Fitting a helical minibinder to a cupin sheet

The target, a cupin type-2 domain-containing protein, offers a stretch of beta strands and loops where aromatic and aliphatic side chains lie among polar and charged ones. A binder must cover the greasy patches without crowding them or stranding polar groups away from water. Ours has 75 residues, with two helices joined by a loop.

Target sequence: MNFRIAITALGSAALLAWAAPSLADGLGDKITPNFEQNIPNIPGKSLVAVEVDYPPGGTSLPHVHAKSAFIYAYVVSGSIESKVNNGESRIYKAGQSWSEPPGSSHPVSRNASKTKPAKLLAIFVVDTDDKELTTFK

Starting binder: QTFEELMQKITNFPKKLREENFADYDDDSDEPYGSPAYKKREAEEQEMMREIIQAFFQFLQEMAEEEKKKKKKKQ

In silico complex, binder last:
Amino acid sequence: MNFRIAITALGSAALLAWAAPSLADGLGDKITPNFEQNIPNIPGKSLVAVEVDYPPGGTSLPHVHAKSAFIYAYVVSGSIESKVNNGESRIYKAGQSWSEPPGSSHPVSRNASKTKPAKLLAIFVVDTDDKELTTFK
Amino acid sequence: QTFEELMQKITNFPKKLREENFADYDDDSDEPYGSPAYKKREAEEQEMMREIIQAFFQFLQEMAEEEKKKKKKKQ
Repeated sequence: MNFRIAITALGSAALLAWAAPSLADGLGDKITPNFEQNIPNIPGKSLVAVEVDYPPGGTSLPHVHAKSAFIYAYVVSGSIESKVNNGESRIYKAGQSWSEPPGSSHPVSRNASKTKPAKLLAIFVVDTDDKELTTFK
Repeated sequence: QTFEELMQKITNFPKKLREENFADYDDDSDEPYGSPAYKKREAEEQEMMREIIQAFFQFLQEMAEEEKKKKKKKQ
């Protein structure tokens, strides 16, 4: 099922009520908004932070980030397997991080454990008027 | 000094923060939902995330101010 992003056309609602549909294997991620502010002395840019919670075995859908979005991702707890663009798939443990250049494709993002949960902090530096932070494919 | 080099400097902060302020944080916990240990862990995670976010926010603002000062000095 291709969940159309028509509901993300709600502008800032995409930041407040991010809700992914049920995933094919019944395991997914939970995305919770954490922080959003315009950067006062960098006109047109905002810092947006979201918390991503993966249940054991949880998987994000393949997605592409907004063309303007630079992303810093930090593993708060557990371990996460991540592949950005055509790079290598890597497993990041708690305390480790990676970055994603603007407009990155994220074909693999999932909990590396089938028995323990994982939590990721994702920080976006993005154009304030770029309301669709991610597009699922 | 490139954006990537500046970001490297700020990203070492989360490691130092974890080692100095959250040394007893158990990142391999499987505590039952709602238990006292679970709530303590959740609170520590929220504080850690808040500190990291604020450090990034402050860093970006400082970088922007440094850029403005460079432009004024290039006269």

Every structure and binding verdict here comes from computed models, with nothing measured. Each design is compared with its parent, the best design so far, and changes are always made in the binder.

Could Q61R strengthen predicted binding? Q61, in the second helix, rests on the target's P40 and N41 and makes a backbone hydrogen bond with N41. No, binding likely stays level, and the parent stands. Arginine only grazes that target loop, which suggests that the glutamine's contacts contribute little.

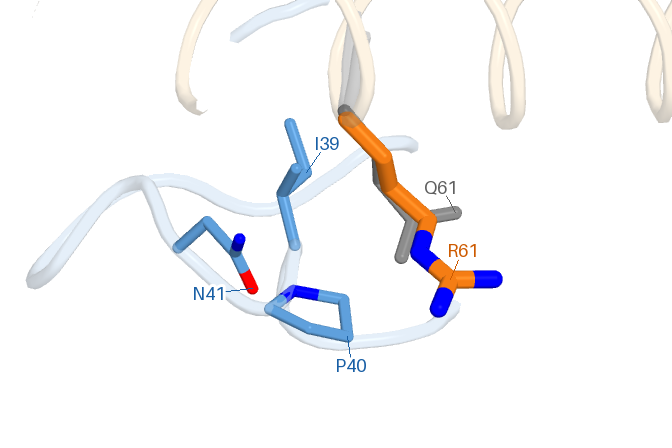
Q61R beside target I39, P40 and N41, with the old side chain gray, the new one orange and target residues blue. Each close-up shows one of several predicted models, with close polar atoms joined by dashes; only those that persist from model to model count as bonds in the text.

Does P14A leave binding intact? P14 sits in the first helix against the target's Y74. Yes, and the prediction improves, making this the new parent. Alanine keeps that contact, while binder M7 gains target Y72 and S99, and binder I53 gains target N34. Proline lacks the backbone NH that helices use for hydrogen bonding, so alanine probably lets this helix settle better.

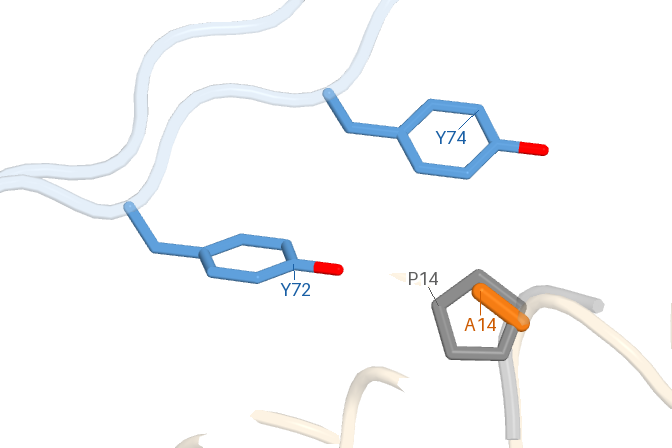
P14A with target Y72 and Y74.

Do A23G, D30E, Q46K and M48L make the binder less effective? Loop residues A23 and D30 have no lasting target contact, Q46 hydrogen-bonds to target E51, and M48 brushes target Y74 and V76. No, it is predicted to be about equally effective, and the parent stays. E30 and K46 form salt bridges with target K116 and E51, respectively, and L48 touches as lightly as methionine. Water may compete too well for these charges to add much.

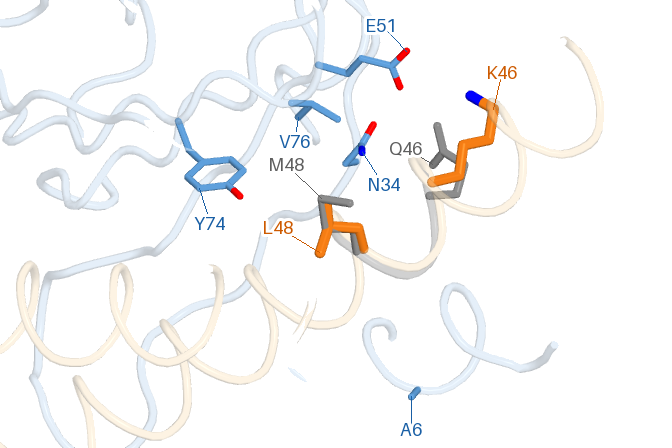
Q46K and M48L near target E51, Y74 and V76.

Could D27N, E45Y, I53W and A64S boost binding? On the target, D27 meets S77 and A94, E45 lies on V76 and pairs with K119, I53 nestles among N34, F35, A49, L121 and I123, and A64 touches I42. No, predicted binding falls sharply, and the model cannot place the binder reliably. Tryptophan may be too large for the isoleucine's hydrophobic seat, though any of the changes could contribute.

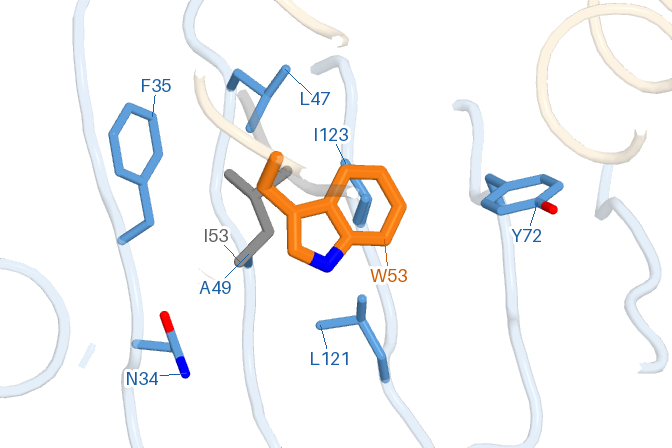
I53W laid onto the parent's pose, among target F35, A49, L121 and I123.

Does binding survive E45D, I52A, L60A and Q61T? E45 pairs with target K119 and Q61 meets target P40 and N41. I52 covers the target's Y74 and L121, and L60 its I39, I42 and V125. No, modelled binding is severely impaired, with no dependable pose. The alanines remove much hydrophobic surface, and aspartate has less reach than glutamate, both plausible costs.

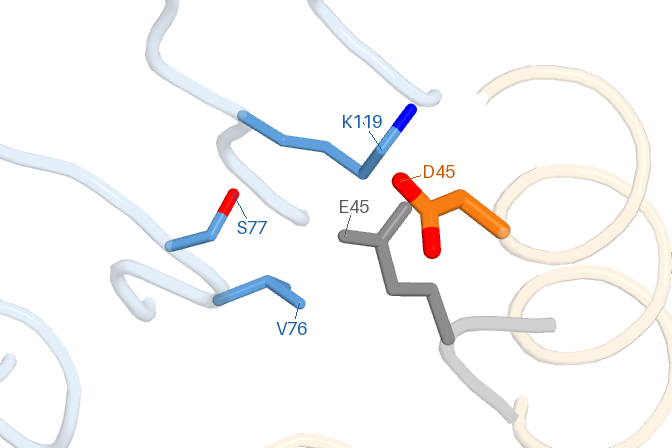
E45D near target V76, S77 and K119.

Do M48W, F57V and A64G render the binder less effective? M48 skims target Y74 and V76, F57 spans target F35, Q37, I39, P40 and L47, and A64 touches target I42. Yes, far less effective in the prediction. The binder shifts, and its R18 loses a hydrogen bond to the backbone of target V76. W48 leans on Y74, but V57 retains only F35 and G64 hardly reaches the target. Valine probably cannot fill the ring's space, and glycine may loosen the helix.

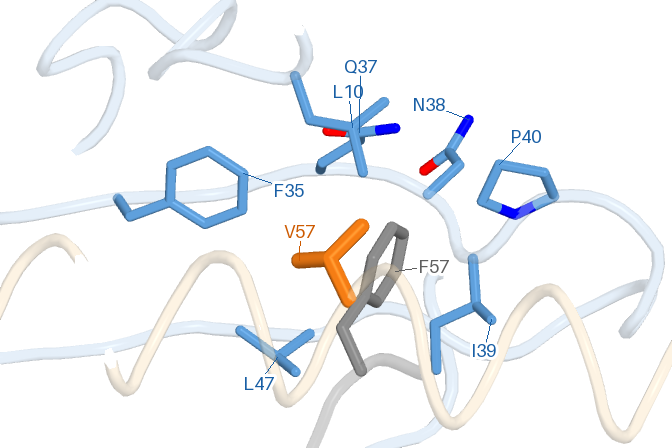
F57V with target F35, Q37, I39, P40 and L47.

Could Q61T alone improve on glutamine's hold on target P40 and N41? No, binding is expected to stay level, so the parent remains. Threonine keeps the P40 contact and the backbone hydrogen bond. This position seems tolerant, which points to the other changes in the earlier design containing Q61T as the source of its trouble.

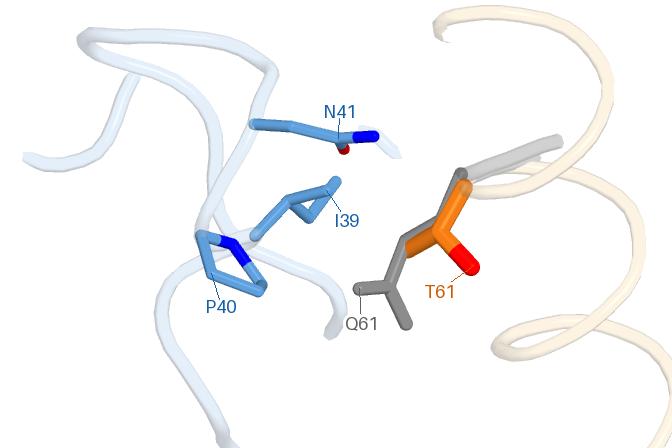
Q61T beside target I39, P40 and N41.

Do Q46N, I53L, F56N and L60M leave binding intact? Q46 bonds to target E51, while I53, F56 and L60 cover the hydrophobic run from target F35 and L121 across to Y72, V125 and I42. No, they impair predicted binding. N46 only grazes E51, L53 trades N34 and L121 for L47, and M60 loses I42. Of the phenylalanine's target partners, L47, Y72, I123 and V125, N56 keeps just I123. A small polar amide probably suits this greasy surface poorly.

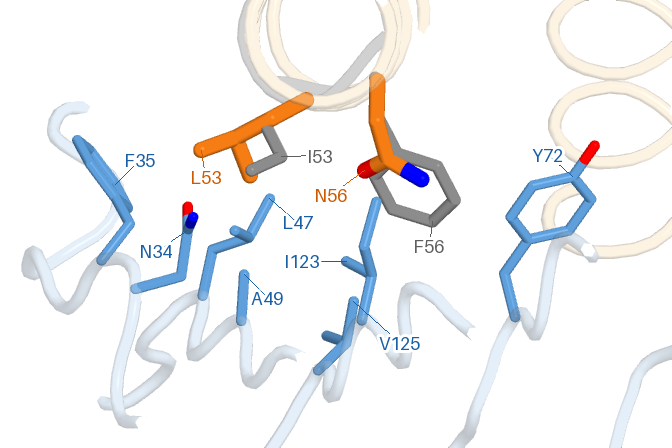
I53L and F56N among target F35, L47, Y72, I123 and V125.

Does E65V, replacing a glutamate that hydrogen-bonds to target N41, weaken the binder? No, the model finds it about equally effective, and the parent is kept. Valine scarcely touches N41, and binder Q61 also lets go of that residue. Polar contacts at this end of the helix appear dispensable.

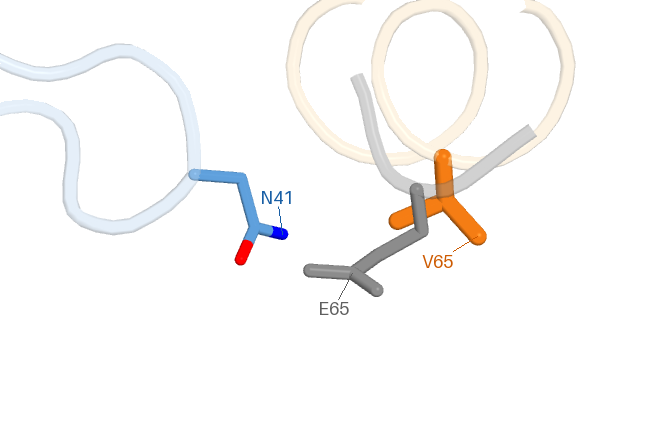
E65V beside target N41.

Could D27H, Q46H, I53F and Q61H tighten binding? D27 meets target S77 and A94, Q46 target E51, and Q61 target P40 and N41, while I53 sits between target F35 and L121. No, they likely reduce binding greatly. H46 keeps the E51 bond, H27 and H61 lose contacts, and F53 still reaches most of isoleucine's partners. However, the binder moves, and its M7 and I10 leave target Y72. As with tryptophan, extra bulk at 53 is a suspect, though untested alone.

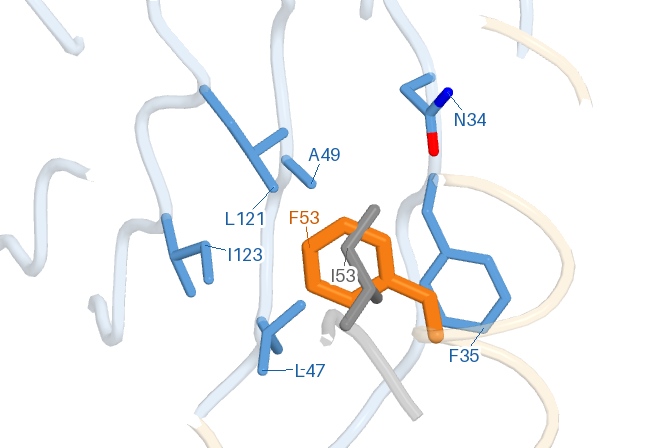
I53F among target F35, L47, A49, L121 and I123.

Is binding preserved with F3Y, A14F and M49F? F3 lies on the target's F70 and V125, A14 on its Y74, and M49 across its E51, V76, K119 and L121. No, predicted binding is badly impaired. The pose changes: Y3 meets target K45 and F70, F14 lands on target Y72 and I123, and F49 keeps only V76 and L121. Binder R18 loses its bond to V76. Rigid rings at 14 and 49 may force the helices out of position.

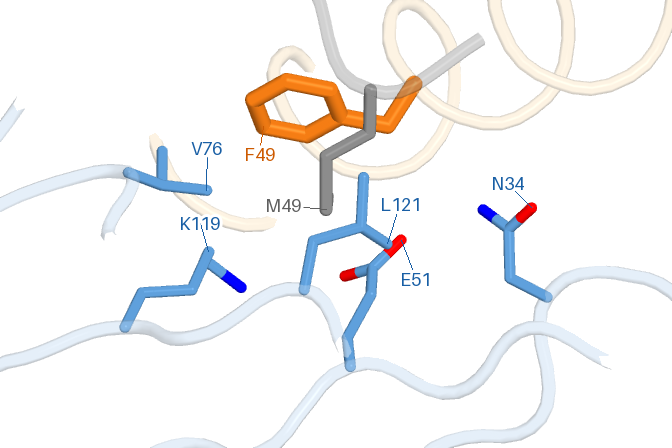
M49F with target E51, V76, K119 and L121.

Do L17A, A23P, E42Q and E45K make the binder less effective? Only E45 has steady target contacts, lying on V76 and forming a salt bridge with K119. Yes, it is predicted to be less effective. K45 keeps V76 and hydrogen-bonds to target S77, but the bridge is gone, and binder M7 and I10 leave target Y72. Placing lysine near lysine may cost binding, although the other changes could affect the binder's fold.

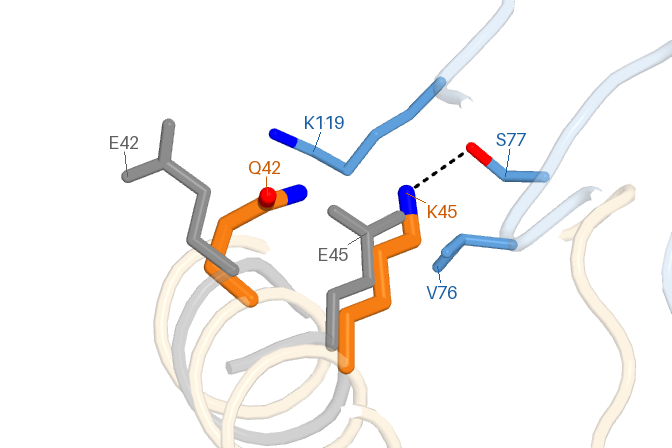
E45K and E42Q near target V76, S77 and K119.

Could R50T, at a second-helix position without lasting target contact, boost binding? No, binding likely stays level, and the parent holds. Threonine makes no steady contact either, so the interface probably feels little difference.

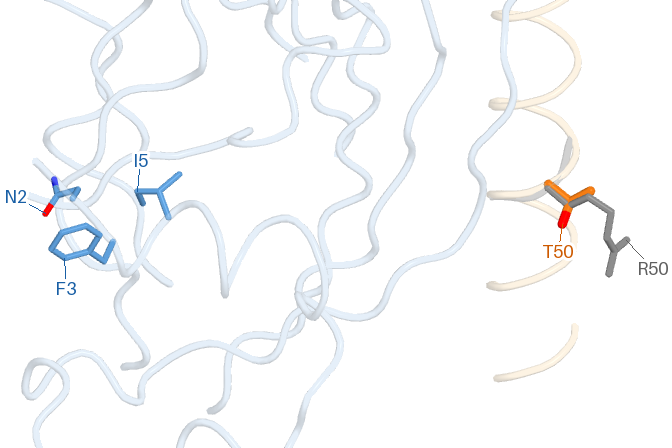
R50T near target N2, F3 and I5.

Do F3Y, E42K and Q46K leave binding intact? F3 rests on target F70 and V125, E42 is free of the target, and Q46 bonds to target E51. Yes, and predicted binding improves, so all three pass into a new parent. Y3 keeps F70, neither lysine holds a target residue, and binder M7 gains target W98. These contacts do not readily explain the gain.

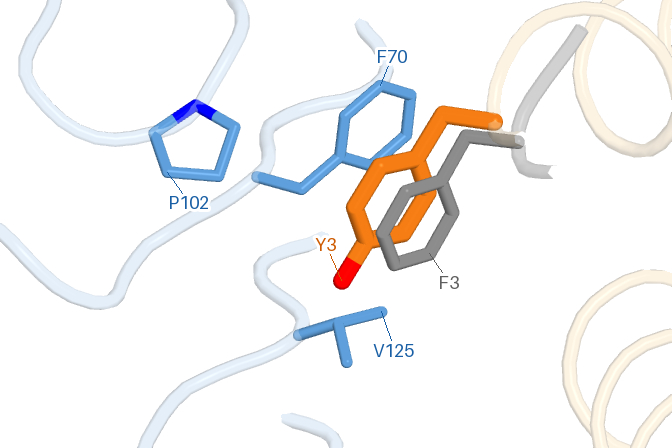
F3Y with target F70, P102 and V125.

Do M7A, I10A, D30Q and K71A render the binder less effective? M7 lies on target Y72, W98 and S99, and I10 on Y72, while D30 and K71 have no regular target partner. No, it is modelled as more effective and becomes the parent. Both first-helix alanines still touch Y72, binder T11 now hydrogen-bonds to it, and binder Y3 reaches target V125. Smaller side chains may let the helix lie closer, though no single change can take the credit.

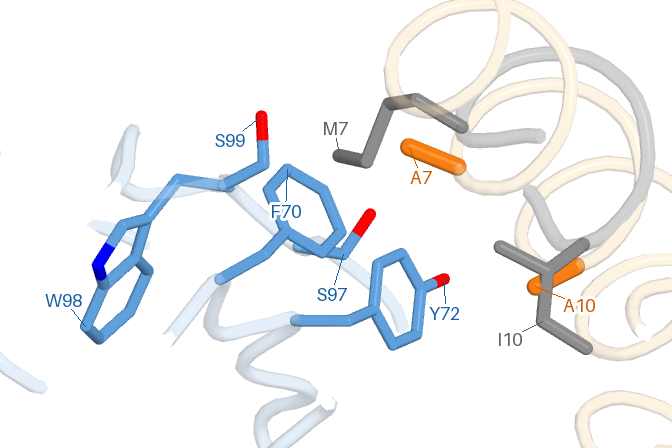
M7A and I10A against target Y72, S97, W98 and S99.

Could Y3F, Q30E, A55E and F59L strengthen binding? Of these positions, only Y3 engages the target, at F70 and V125. No, predicted binding is about the same, and the parent stays. F3 keeps both contacts, E30 brushes target K116, and E55 and L59 find no partner. The tyrosine hydroxyl seems unnecessary.

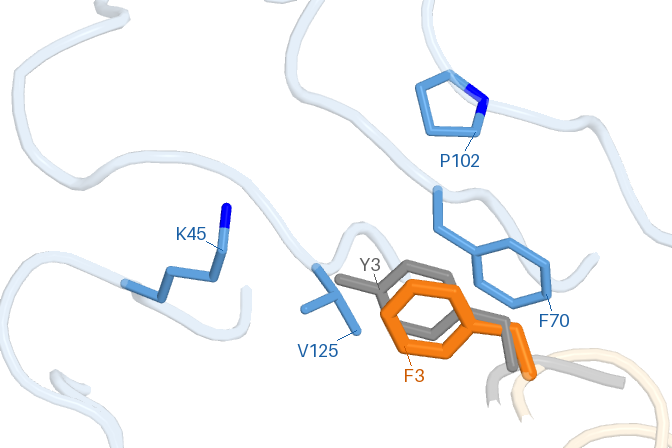
Y3F with target K45, F70, P102 and V125.

Does binding withstand Y3M, Y25V, M48I and M49Y? Y3 covers target F70 and V125, Y25 and M48 skim the area around target V76, and M49 spans target E51, V76, K119 and L121. No, it is predicted to suffer. M3 keeps its partners, V25 loses touch, and I48 grazes only target Y74. Y49 hydrogen-bonds to target N34 and E51 but gives up V76, while binder R18 leaves target A94 and G95. Flexible methionine may fit position 49 better than either ring tried.

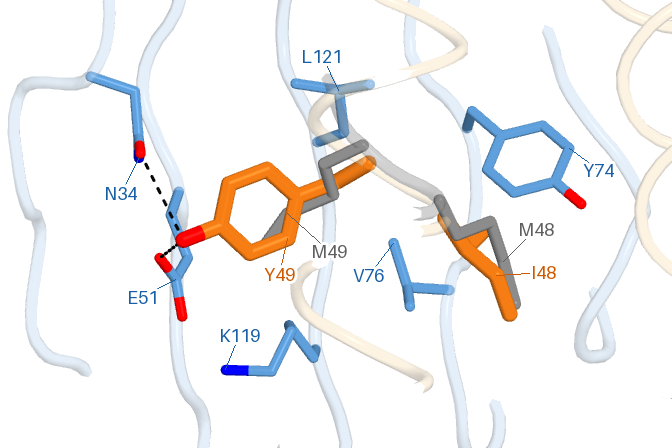
M49Y and M48I near target N34, E51, Y74, V76 and L121.

Do R18I, F57Q and Q61A weaken the binder? R18 hydrogen-bonds to target Y74 and the V76 backbone and rests on A94 and G95. F57 fills the space between target F35 and P40, and Q61 meets target P40 and N41. Yes, the model finds it much less effective. I18 touches target Y72 and Y74 but cannot make arginine's bonds, Q57 bonds to target Q37 yet covers only P40, and A61 barely reaches P40. Since position 61 accepts other replacements, 18 and 57 are the likelier causes.

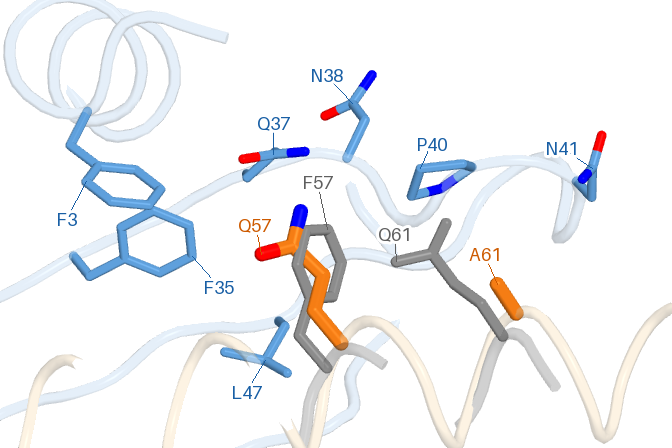
F57Q and Q61A near target F35, Q37, P40, N41 and L47.

Could Y3F, A7M and I52A boost binding? Y3 touches the target's F70 and V125, A7 its Y72, and I52 its Y74 and L121. No, they likely reduce binding greatly. F3 keeps F70 and M7 meets F70 and Y72, but A52 only skims the sheet, and binder Q61 loses target P40. Earlier parents carry both F3 and M7, so a gap at 52 is the leading suspect, although restoring methionine may also hurt.

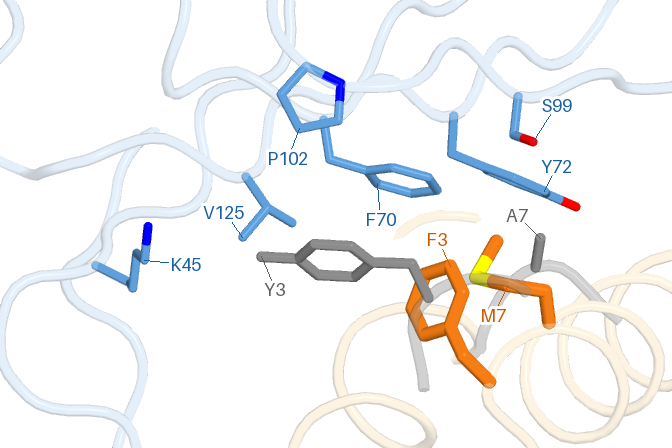
A7M and Y3F near target F70, Y72, S99 and V125.

The best design overall carries F3Y, M7A, I10A, P14A, D30Q, E42K, Q46K and K71A. It has a confidently modelled interface and is predicted to bind far better than the starting binder.

Final binder: QTYEELAQKATNFAKKLREENFADYDDDSQEPYGSPAYKKRKAEEKEMMREIIQAFFQFLQEMAEEEKKKAKKKQ

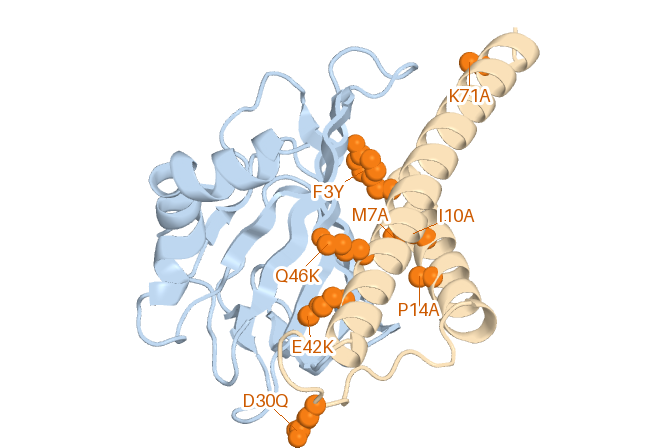
The whole final complex, with the target pale blue, the binder pale orange and side chains that differ from the start as orange spheres.

For this target, the predictions favor a hydrophobic second helix: I52 on target Y74 and L121, I53 among target F35, A49, L121 and I123, aromatic F56 and F57 across the sheet and adjoining loop, and L60 on target I39, I42 and V125. Beside these, they favor flexible M49 and a glutamate at 45, near target V76 and K119. In the first helix they favor a ring at 3 against target F70, alanines at 7, 10 and 14 over target Y72 and Y74, and hydrogen bonding from T11 and R18. Binder positions 30, 46, 50, 61 and 65 allow more freedom.

The predictions argue against proline or a large ring at 14, rings at 49 or 53, lysine at 45, and small or polar replacements at 52, 56, 57 and 60. Apart from the proline, these warnings come from grouped changes and remain inferences. Overall, the models favor a close hydrophobic fit over additional polar contacts around the edge.